Designing a minibinder against a methionine sulfoxide reductase

The target was a peptide-methionine (R)-S-oxide reductase, or possibly one domain of it, from unclassified Candidatus Saccharibacteria. Its binding site was built largely from loops, with contributions from strands and a helix.

Target sequence: MNNNLSPRQKYILEDAGTELPGSGQLLHVDKTGVYHCAKCDTPLFLSSSKYDSSTPGLIGWPSFDQAIQDSVEFREDKSLGQLRTEVICKQCGGHLGHVFAANDSSTGQHFCINSAGLCFEGQDGERIDG

The starting binder, 93 residues long: LKEKIEKYAEKLMKTDDPKEAIKYMKKLMKLIGKLEYDPELEKVKKDIIDLLKEAMKVVQQKNYDEITKHYLLGALEYFIHAIKNDDFEAFDN

The predicted pose of the binder on its target:
């Protein structure tokens, strides 16, 4: 459990905020590895599930077509006058983002995930914060 | 700078075309990022936050799909967060 979250990480993981579109450090990462929860370090997404969305409203955030089995939970989100499906880390309850139905995804799902909620670990042991 | 922000916020609130709305939001994003360096920031901060909150209410009532609303409302919420916390690191200047 990371108890030294940055203000931006807290805004995402604890306050359920959405990061500024296009600003995330992991947005364009194309390395092989695993995306972990920035709060509890549980594995959430494989690099093989990451893709470049063709949907204009979703291009600004890391996109995945599936989560690692049993790594996330889903919750109804009625905030901001919308009905969305929130994606949260099952282990620690941290807010990660939202999932949408998407035609540009091989699974039909588009996980739109805040970069600041993630930490990438590459095969060479490199770690990149979101 | 305030006048330009008001201009694009009004355009965002008036349009019903999601492509236009995203275009105006990208313009707003650049303008909001410039507030960090505006000597008048403290004088206009409350007015800009009030305007952004109004824009959020208007966007919420538009007949946009959930993906378009996700983008627009997320950006507006972040603008307010950035201004309130003096945190402009995320903006591409």
């Amino acid at each position: 459990m990371n108890n030294n979250l940055s203000p931006r990480q807290k805004y995402i993981l604890e306050d359920a905020g959405t990061e500024l579109p296009g600003s995330g450090q992991l947005l364009h990462v194309d390395k092989t590895g695993v995306y972990h929860c920035a709060k509890c370090d549980t594995p959430l997404f494989l690099s093989s599930s990451k893709y470049d969305s063709s949907t204009p409203g979703l291009i600004g955030w890391p996109s995945f077509d599936q989560a690692i089995q049993d790594s996330v939970e889903f919750r109804e989100d009625k905030s901001l006058g919308q009905l969305r499906t929130e994606v949260i880390c099952k282990q620690c309850g941290g807010h990660l983002g939202h999932v949408f139905a998407a035609n540009d995804s091989s699974t039909g799902q588009h996980f739109c995930i805040n970069s600041a909620g993630l930490c990438f670990e590459g095969q060479d042991g490199e770690r990149i914060d979101g | 700078l305030k006048e330009k922000i008001e201009k694009y916020a009004e355009k965002l609130m008036k349009t019903d075309d999601p492509k236009e709305a995203i275009k105006y939001m990208k313009k707003l994003m650049k303008l909001i990022g410039k507030l960090e360096y505006d000597p008048e920031l403290e004088k206009v901060k409350k007015d800009i936050i009030d305007l952004l909150k109004e824009a959020m209410k208007v966007v919420q009532q538009k007949n946009y799909d959930e993906i378009t609303k996700h983008y627009l409302l997320g950006a507006l919420e972040y603008f307010i967060h950035a201004i309130k916390n003096d945190d402009f690191e995320a903006f591409d200047n």

All structures and changes in binding here were computed, and none was confirmed by measurement. The binder met the target mainly through its fourth helix. Each design was made from, and compared with, the best one so far, the baseline. Every substitution was in the binder.

The first design combined E66->V, I67->Y and H81->E. E66 had rested on target F100, I67 on target L58 and F100, and H81 on target Y11. Predicted affinity was higher, and this became the baseline. V66 added target R84, while Y67 reached target T55 and hydrogen-bonded to the backbone of target A101. Broader coverage around F100 may have helped, although no substitution could take sole credit.

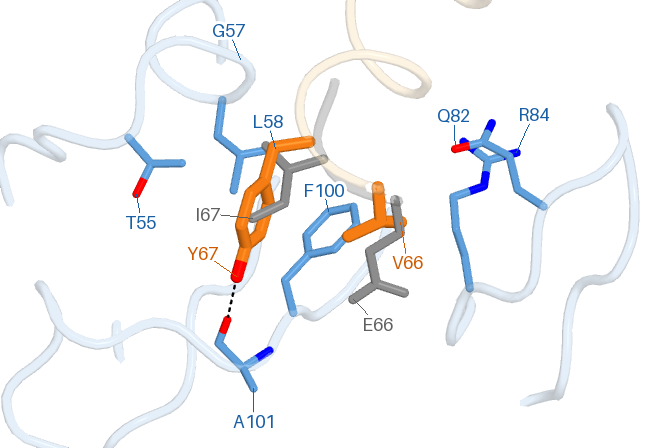
I67->Y and E66->V near target T55, L58, R84, F100 and A101, with old side chains gray, new ones orange and target residues blue. Throughout, dashed lines are the polar contacts of just the one model drawn; the discussion ignores those that don't recur across predictions.

Next came Y67->M, F79->Y and E81->H, changing the hydrogen-bonding tyrosine and residues lying on target L20 and Y11. The predicted effect was strongly negative. M67 kept the packing but lacked the hydrogen bond, and binder A75, Y78 and A90 lost contacts along target E19 to P21. The added hydroxyl at 79 may have suited the greasy L20 poorly.

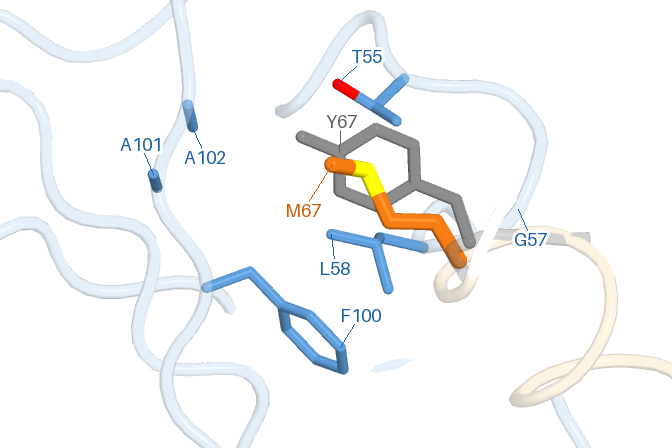
Y67->M beside target T55, L58, F100 and A101.

Another design carried M29->R, Y71->F and L73->I. M29 had covered target L20 and P21, Y71 target P21, G57 and W61, and L73 target L80. It came out behind in the prediction. F71 and I73 kept their partners, but R29 lost P21, suggesting that a charged side chain fitted this nonpolar spot less well.

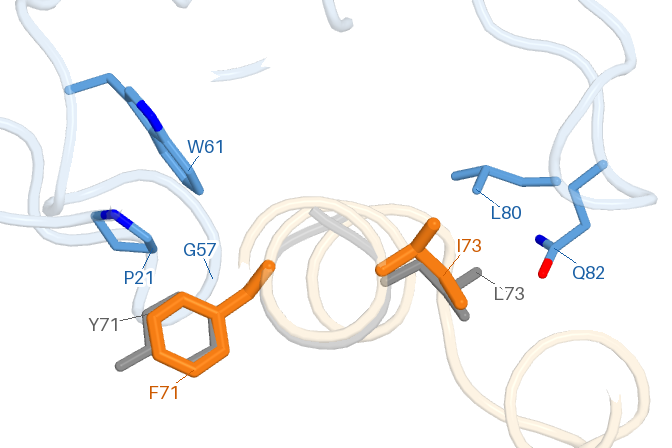
Y71->F and L73->I with target P21, G57, W61 and L80.

E77->P, E81->S and F91->L followed. E77 had grazed target Y11 and L80, E81 had lain on Y11, and F91 on target L20. The modelled interaction got much weaker. L91 still met L20, but S81 had no stable partner, and binder A75 and A90 lost their contacts. Proline in mid-helix probably disturbed the backbone hydrogen bonding.

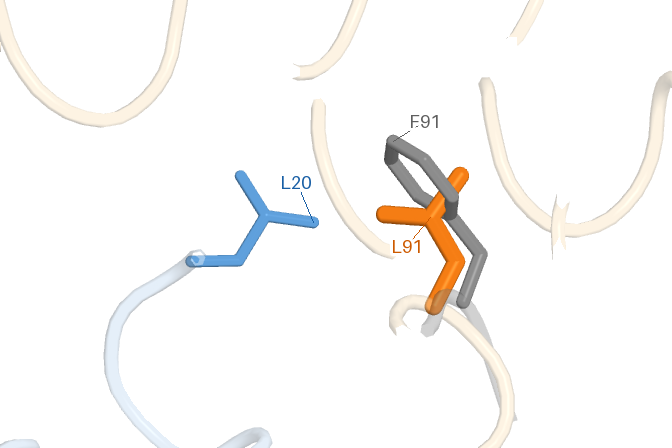
F91->L next to target L20.

M56->F and D87->T changed residues that only brushed target L80 and P7, respectively. The pair was predicted to be very harmful. No reliable binding pose emerged, and such faint original contacts did not explain why.

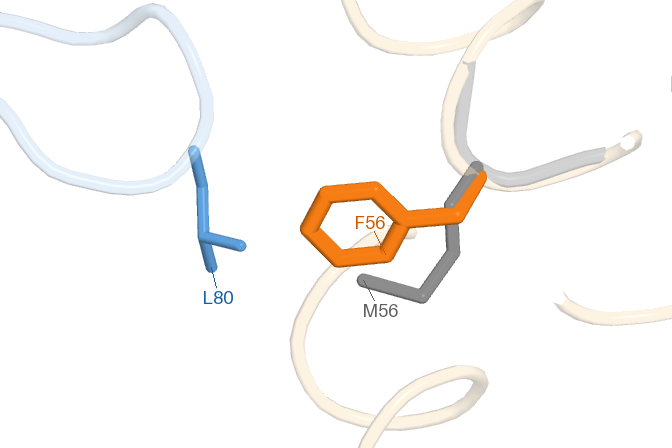
M56->F near target L80, with the variant laid onto the earlier pose.

L73->A and F91->V shortened the side chains on target L80 and L20. Predicted affinity was lower. A73 still reached L80, but V91 hardly met L20, binder A90 lost it, and binder Y78 left target Y11 and E19. Thinner hydrophobic cover was a plausible cause.

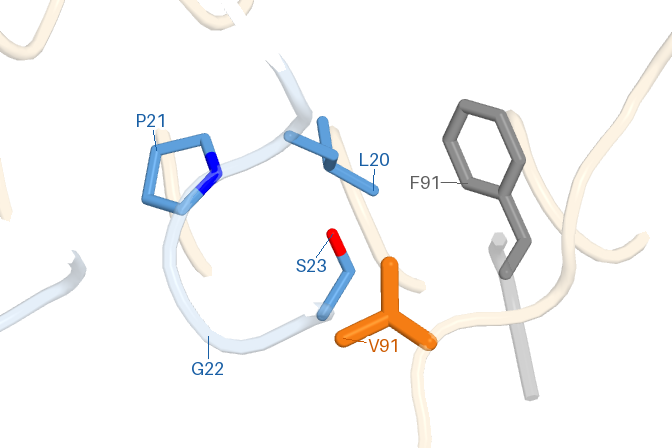
F91->V beside target L20 and P21.

Then came Y67->E and H70->L. Y67 had spanned target T55, L58 and F100, while H70 had touched target L58, W61, H98 and F100 and hydrogen-bonded to target R84. The design fell far behind in the prediction and had no dependable pose. Either placing a charge on a hydrophobic patch or removing the histidine's hydrogen bond could have been responsible.

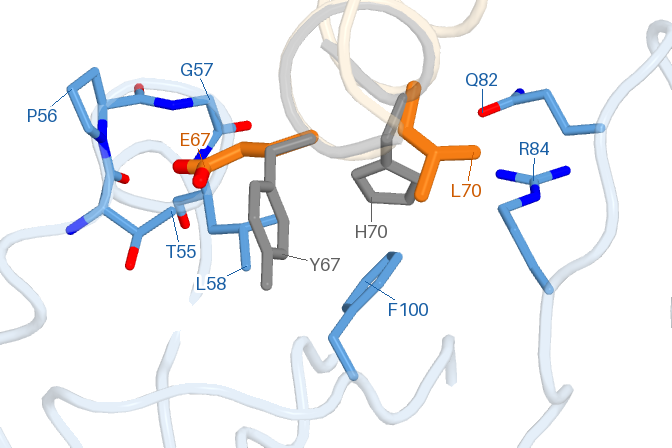
H70->L and Y67->E near target L58, R84 and F100, with the variant laid onto the earlier pose.

V66->P and G74->S replaced a valine resting on target R84 and F100 and a glycine skimming target T18. The predicted effect was positive, and both joined the baseline. P66 made only light contact, but S74 settled against target T18 and W61, and binder Q60 regained a hydrogen bond to the backbone of target L80. Serine may have filled a small gap, and proline is generally easier to accommodate near the start of a helix, as here.

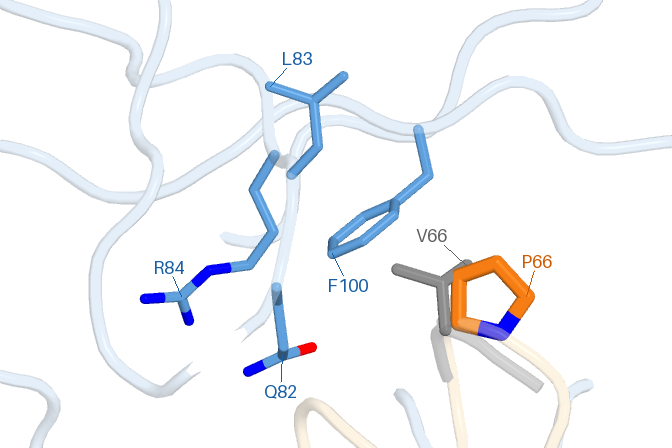
V66->P near target Q82, R84 and F100.

The next design held I22->L, Y67->H and H70->Q. I22 had touched target P56, Y67 the patch around target F100, and H70 target W61, Q82, R84, H98 and F100. Predicted affinity was much lower. L22 moved to target L58, H67 hydrogen-bonded to target H110, and Q70 kept the bond to R84 but lost H98. Hydrogen bonding apparently could not make up for the altered packing.

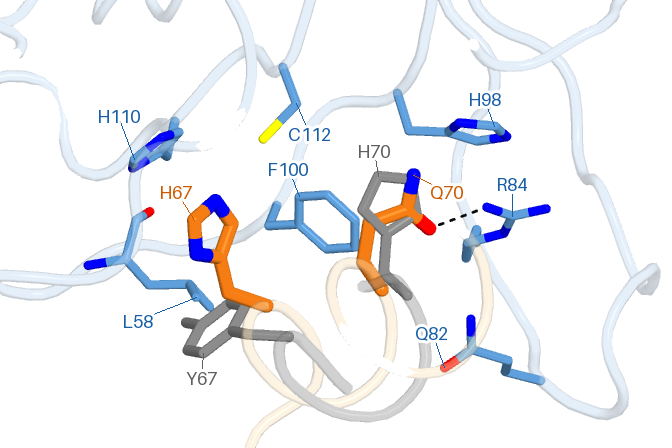
H70->Q and Y67->H among target L58, R84, H98, F100 and H110.

H70->S and F91->L changed the same histidine and the phenylalanine on target L20. Again the modelled interaction got much weaker. L91 retained L20, and S70 hydrogen-bonded to target Q82 and R84, but it no longer reached target W61 or H98. Binder Y67 also slipped off target T55 and F100. Serine was probably too small for the histidine's place.

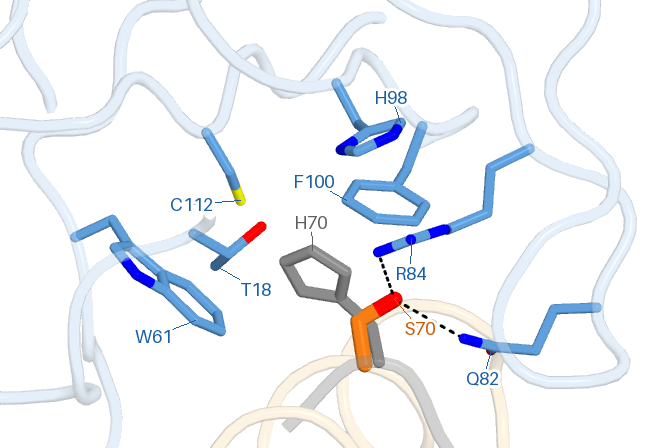
H70->S facing target W61, Q82, R84, H98 and F100.

I22->F, K69->R and A90->K altered residues on target P56, Q82 and L20, respectively. Together they were predicted to be harmful. F22 added target G57, but R69 only grazed Q82, and K90 traded L20 for target Y11. Uncovering part of L20 may have contributed.

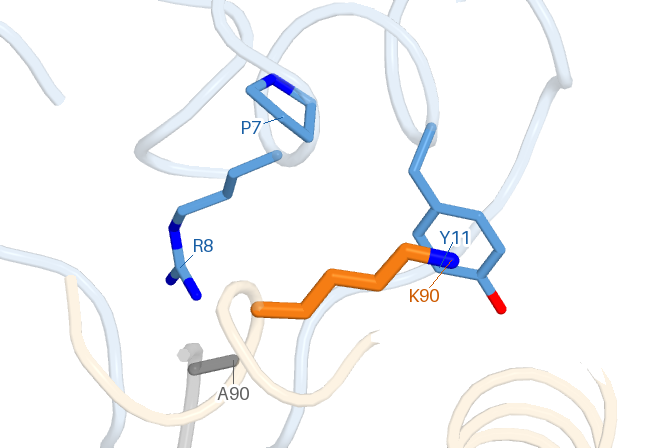
A90->K near target P7, R8 and Y11, with the old binder laid onto the new pose.

Y71->F, L73->Q and F91->H came next. Y71 had lain on target P21, G57 and W61, L73 on target L80 and Q82, and F91 on target L20. The predicted effect was strongly negative. F71 kept its partners, Q73 hydrogen-bonded to L80 and Q82, and the backbone of H91 bonded to target R8. However, H91 left L20, and the new polar contacts seemingly did not repay the lost hydrophobic packing.

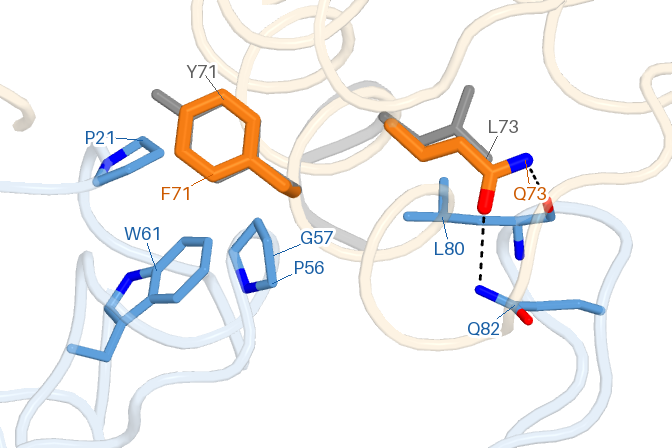
Y71->F and L73->Q with target P21, W61, L80 and Q82.

I22->Y, Y78->F and E81->L changed residues touching target P56, the trio of target Y11, E19 and L20, and Y11 alone, respectively. Predicted affinity was essentially unchanged, and the baseline stayed. Y22 gained a hydrogen bond to the backbone of target G57, while F78 and L81 kept their partners. The hydroxyl at 78 thus seemed dispensable.

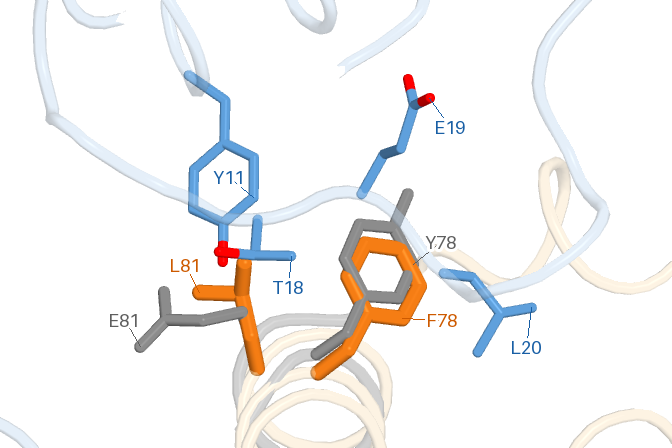
Y78->F and E81->L beside target Y11, E19 and L20.

Y67->L and E77->D replaced the tyrosine that touched target T55, L58, F100 and A101 and a glutamate on target L80. This design came out ahead in the prediction and became the baseline. L67 gave up T55 and the A101 hydrogen bond but nestled among L58, F100 and target H110. D77 stayed on L80, and binder P66 gained a backbone hydrogen bond to target Q82. A snug nonpolar fit at 67 may have outweighed the lost bond.

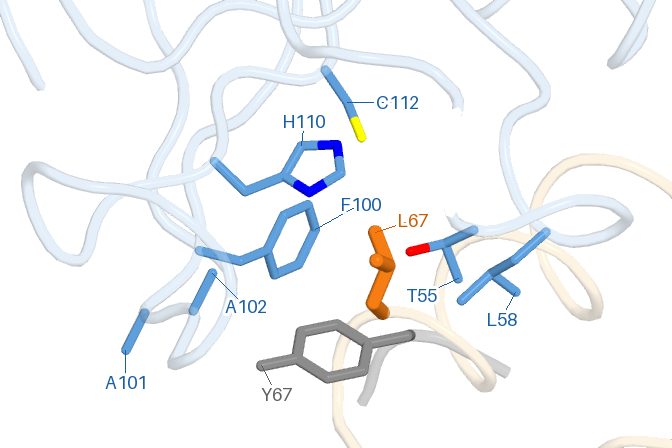
Y67->L among target L58, F100, A101 and H110.

Q60->S, L67->M and E81->H followed. Binder Q60 had bonded to target L80 and touched target G81, L67 had sat in its new niche, and binder E81 had lacked a stable partner. The set was predicted to be harmless but no improvement, so it was not kept. S60 lost the bond and M67 lost target L58, perhaps offset by H81 meeting target Y11 and binder M56 meeting L80.

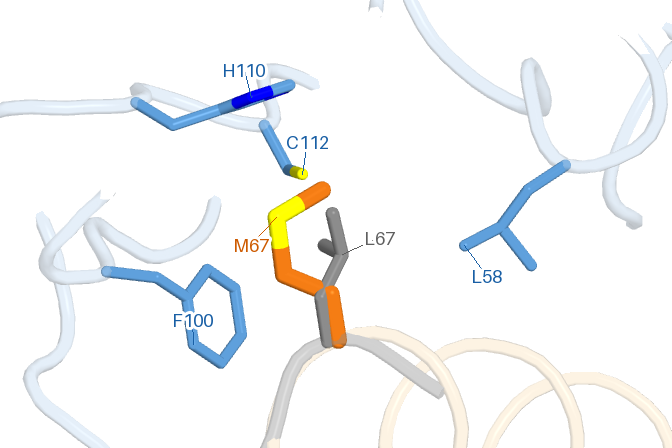
L67->M near target L58, F100 and H110.

L67->M was also paired with K69->S. L67 had packed against target L58, F100 and H110, while K69 had just brushed target Q82. Predicted affinity was far lower, with no trustworthy pose. Because methionine had been tolerated in the previous design, suspicion fell on K69->S, though the lysine's slight contact offered no explanation.

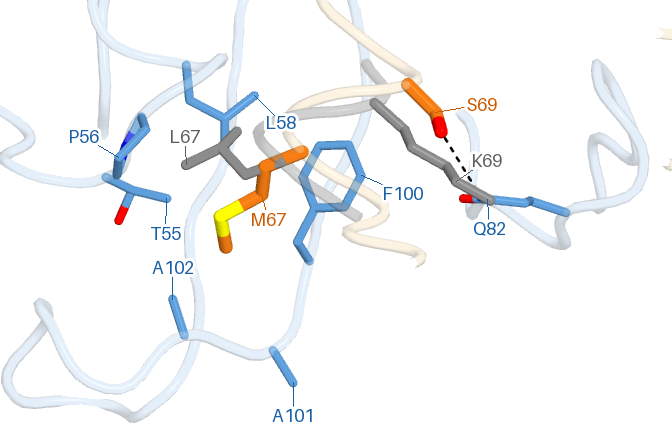
L67->M and K69->S near target L58, Q82 and F100.

The best design overall was the one that introduced L67 and D77. It differed from the start by E66->P, I67->L, G74->S, E77->D and H81->E, and it came out far ahead in the prediction, with a confidently modelled interface.

Its sequence: LKEKIEKYAEKLMKTDDPKEAIKYMKKLMKLIGKLEYDPELEKVKKDIIDLLKEAMKVVQQKNYDPLTKHYLLSALDYFIEAIKNDDFEAFDN

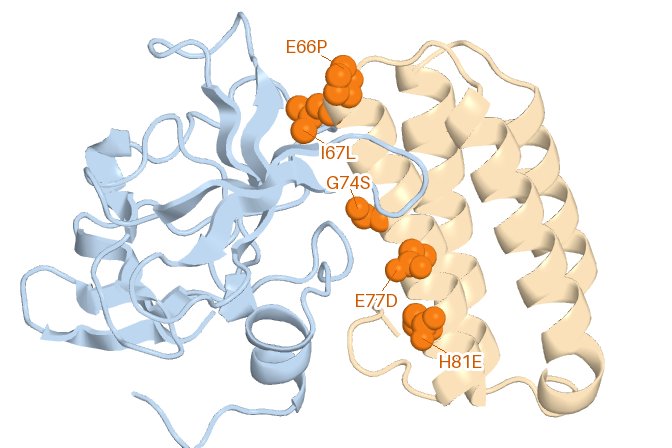
The final complex, with the target pale blue, the binder pale orange and side chains that differ from the start as orange spheres.

So what did this target want? Since substitutions came in groups, the lessons remained inferences. The predictions favored histidine at binder position 70, packed among target W61, H98 and F100 and hydrogen-bonded to R84. Beside it, they favored leucine at 67 against target L58, F100 and H110, with proline at 66 and a small serine at 74 against target T18 and W61. They also favored hydrophobic cover for target L20 and P21 from binder M29, Y71, A75, an aromatic ring at 78, F79, A90 and F91, and for target L80 from binder L73. Positions 22 and 81 seemed more forgiving.

The predictions disfavored designs that replaced H70 or K69, shrank F91, put proline in mid-helix, or brought charge onto the nonpolar patches. Extra hydrogen bonds did not rescue designs that gave up close packing.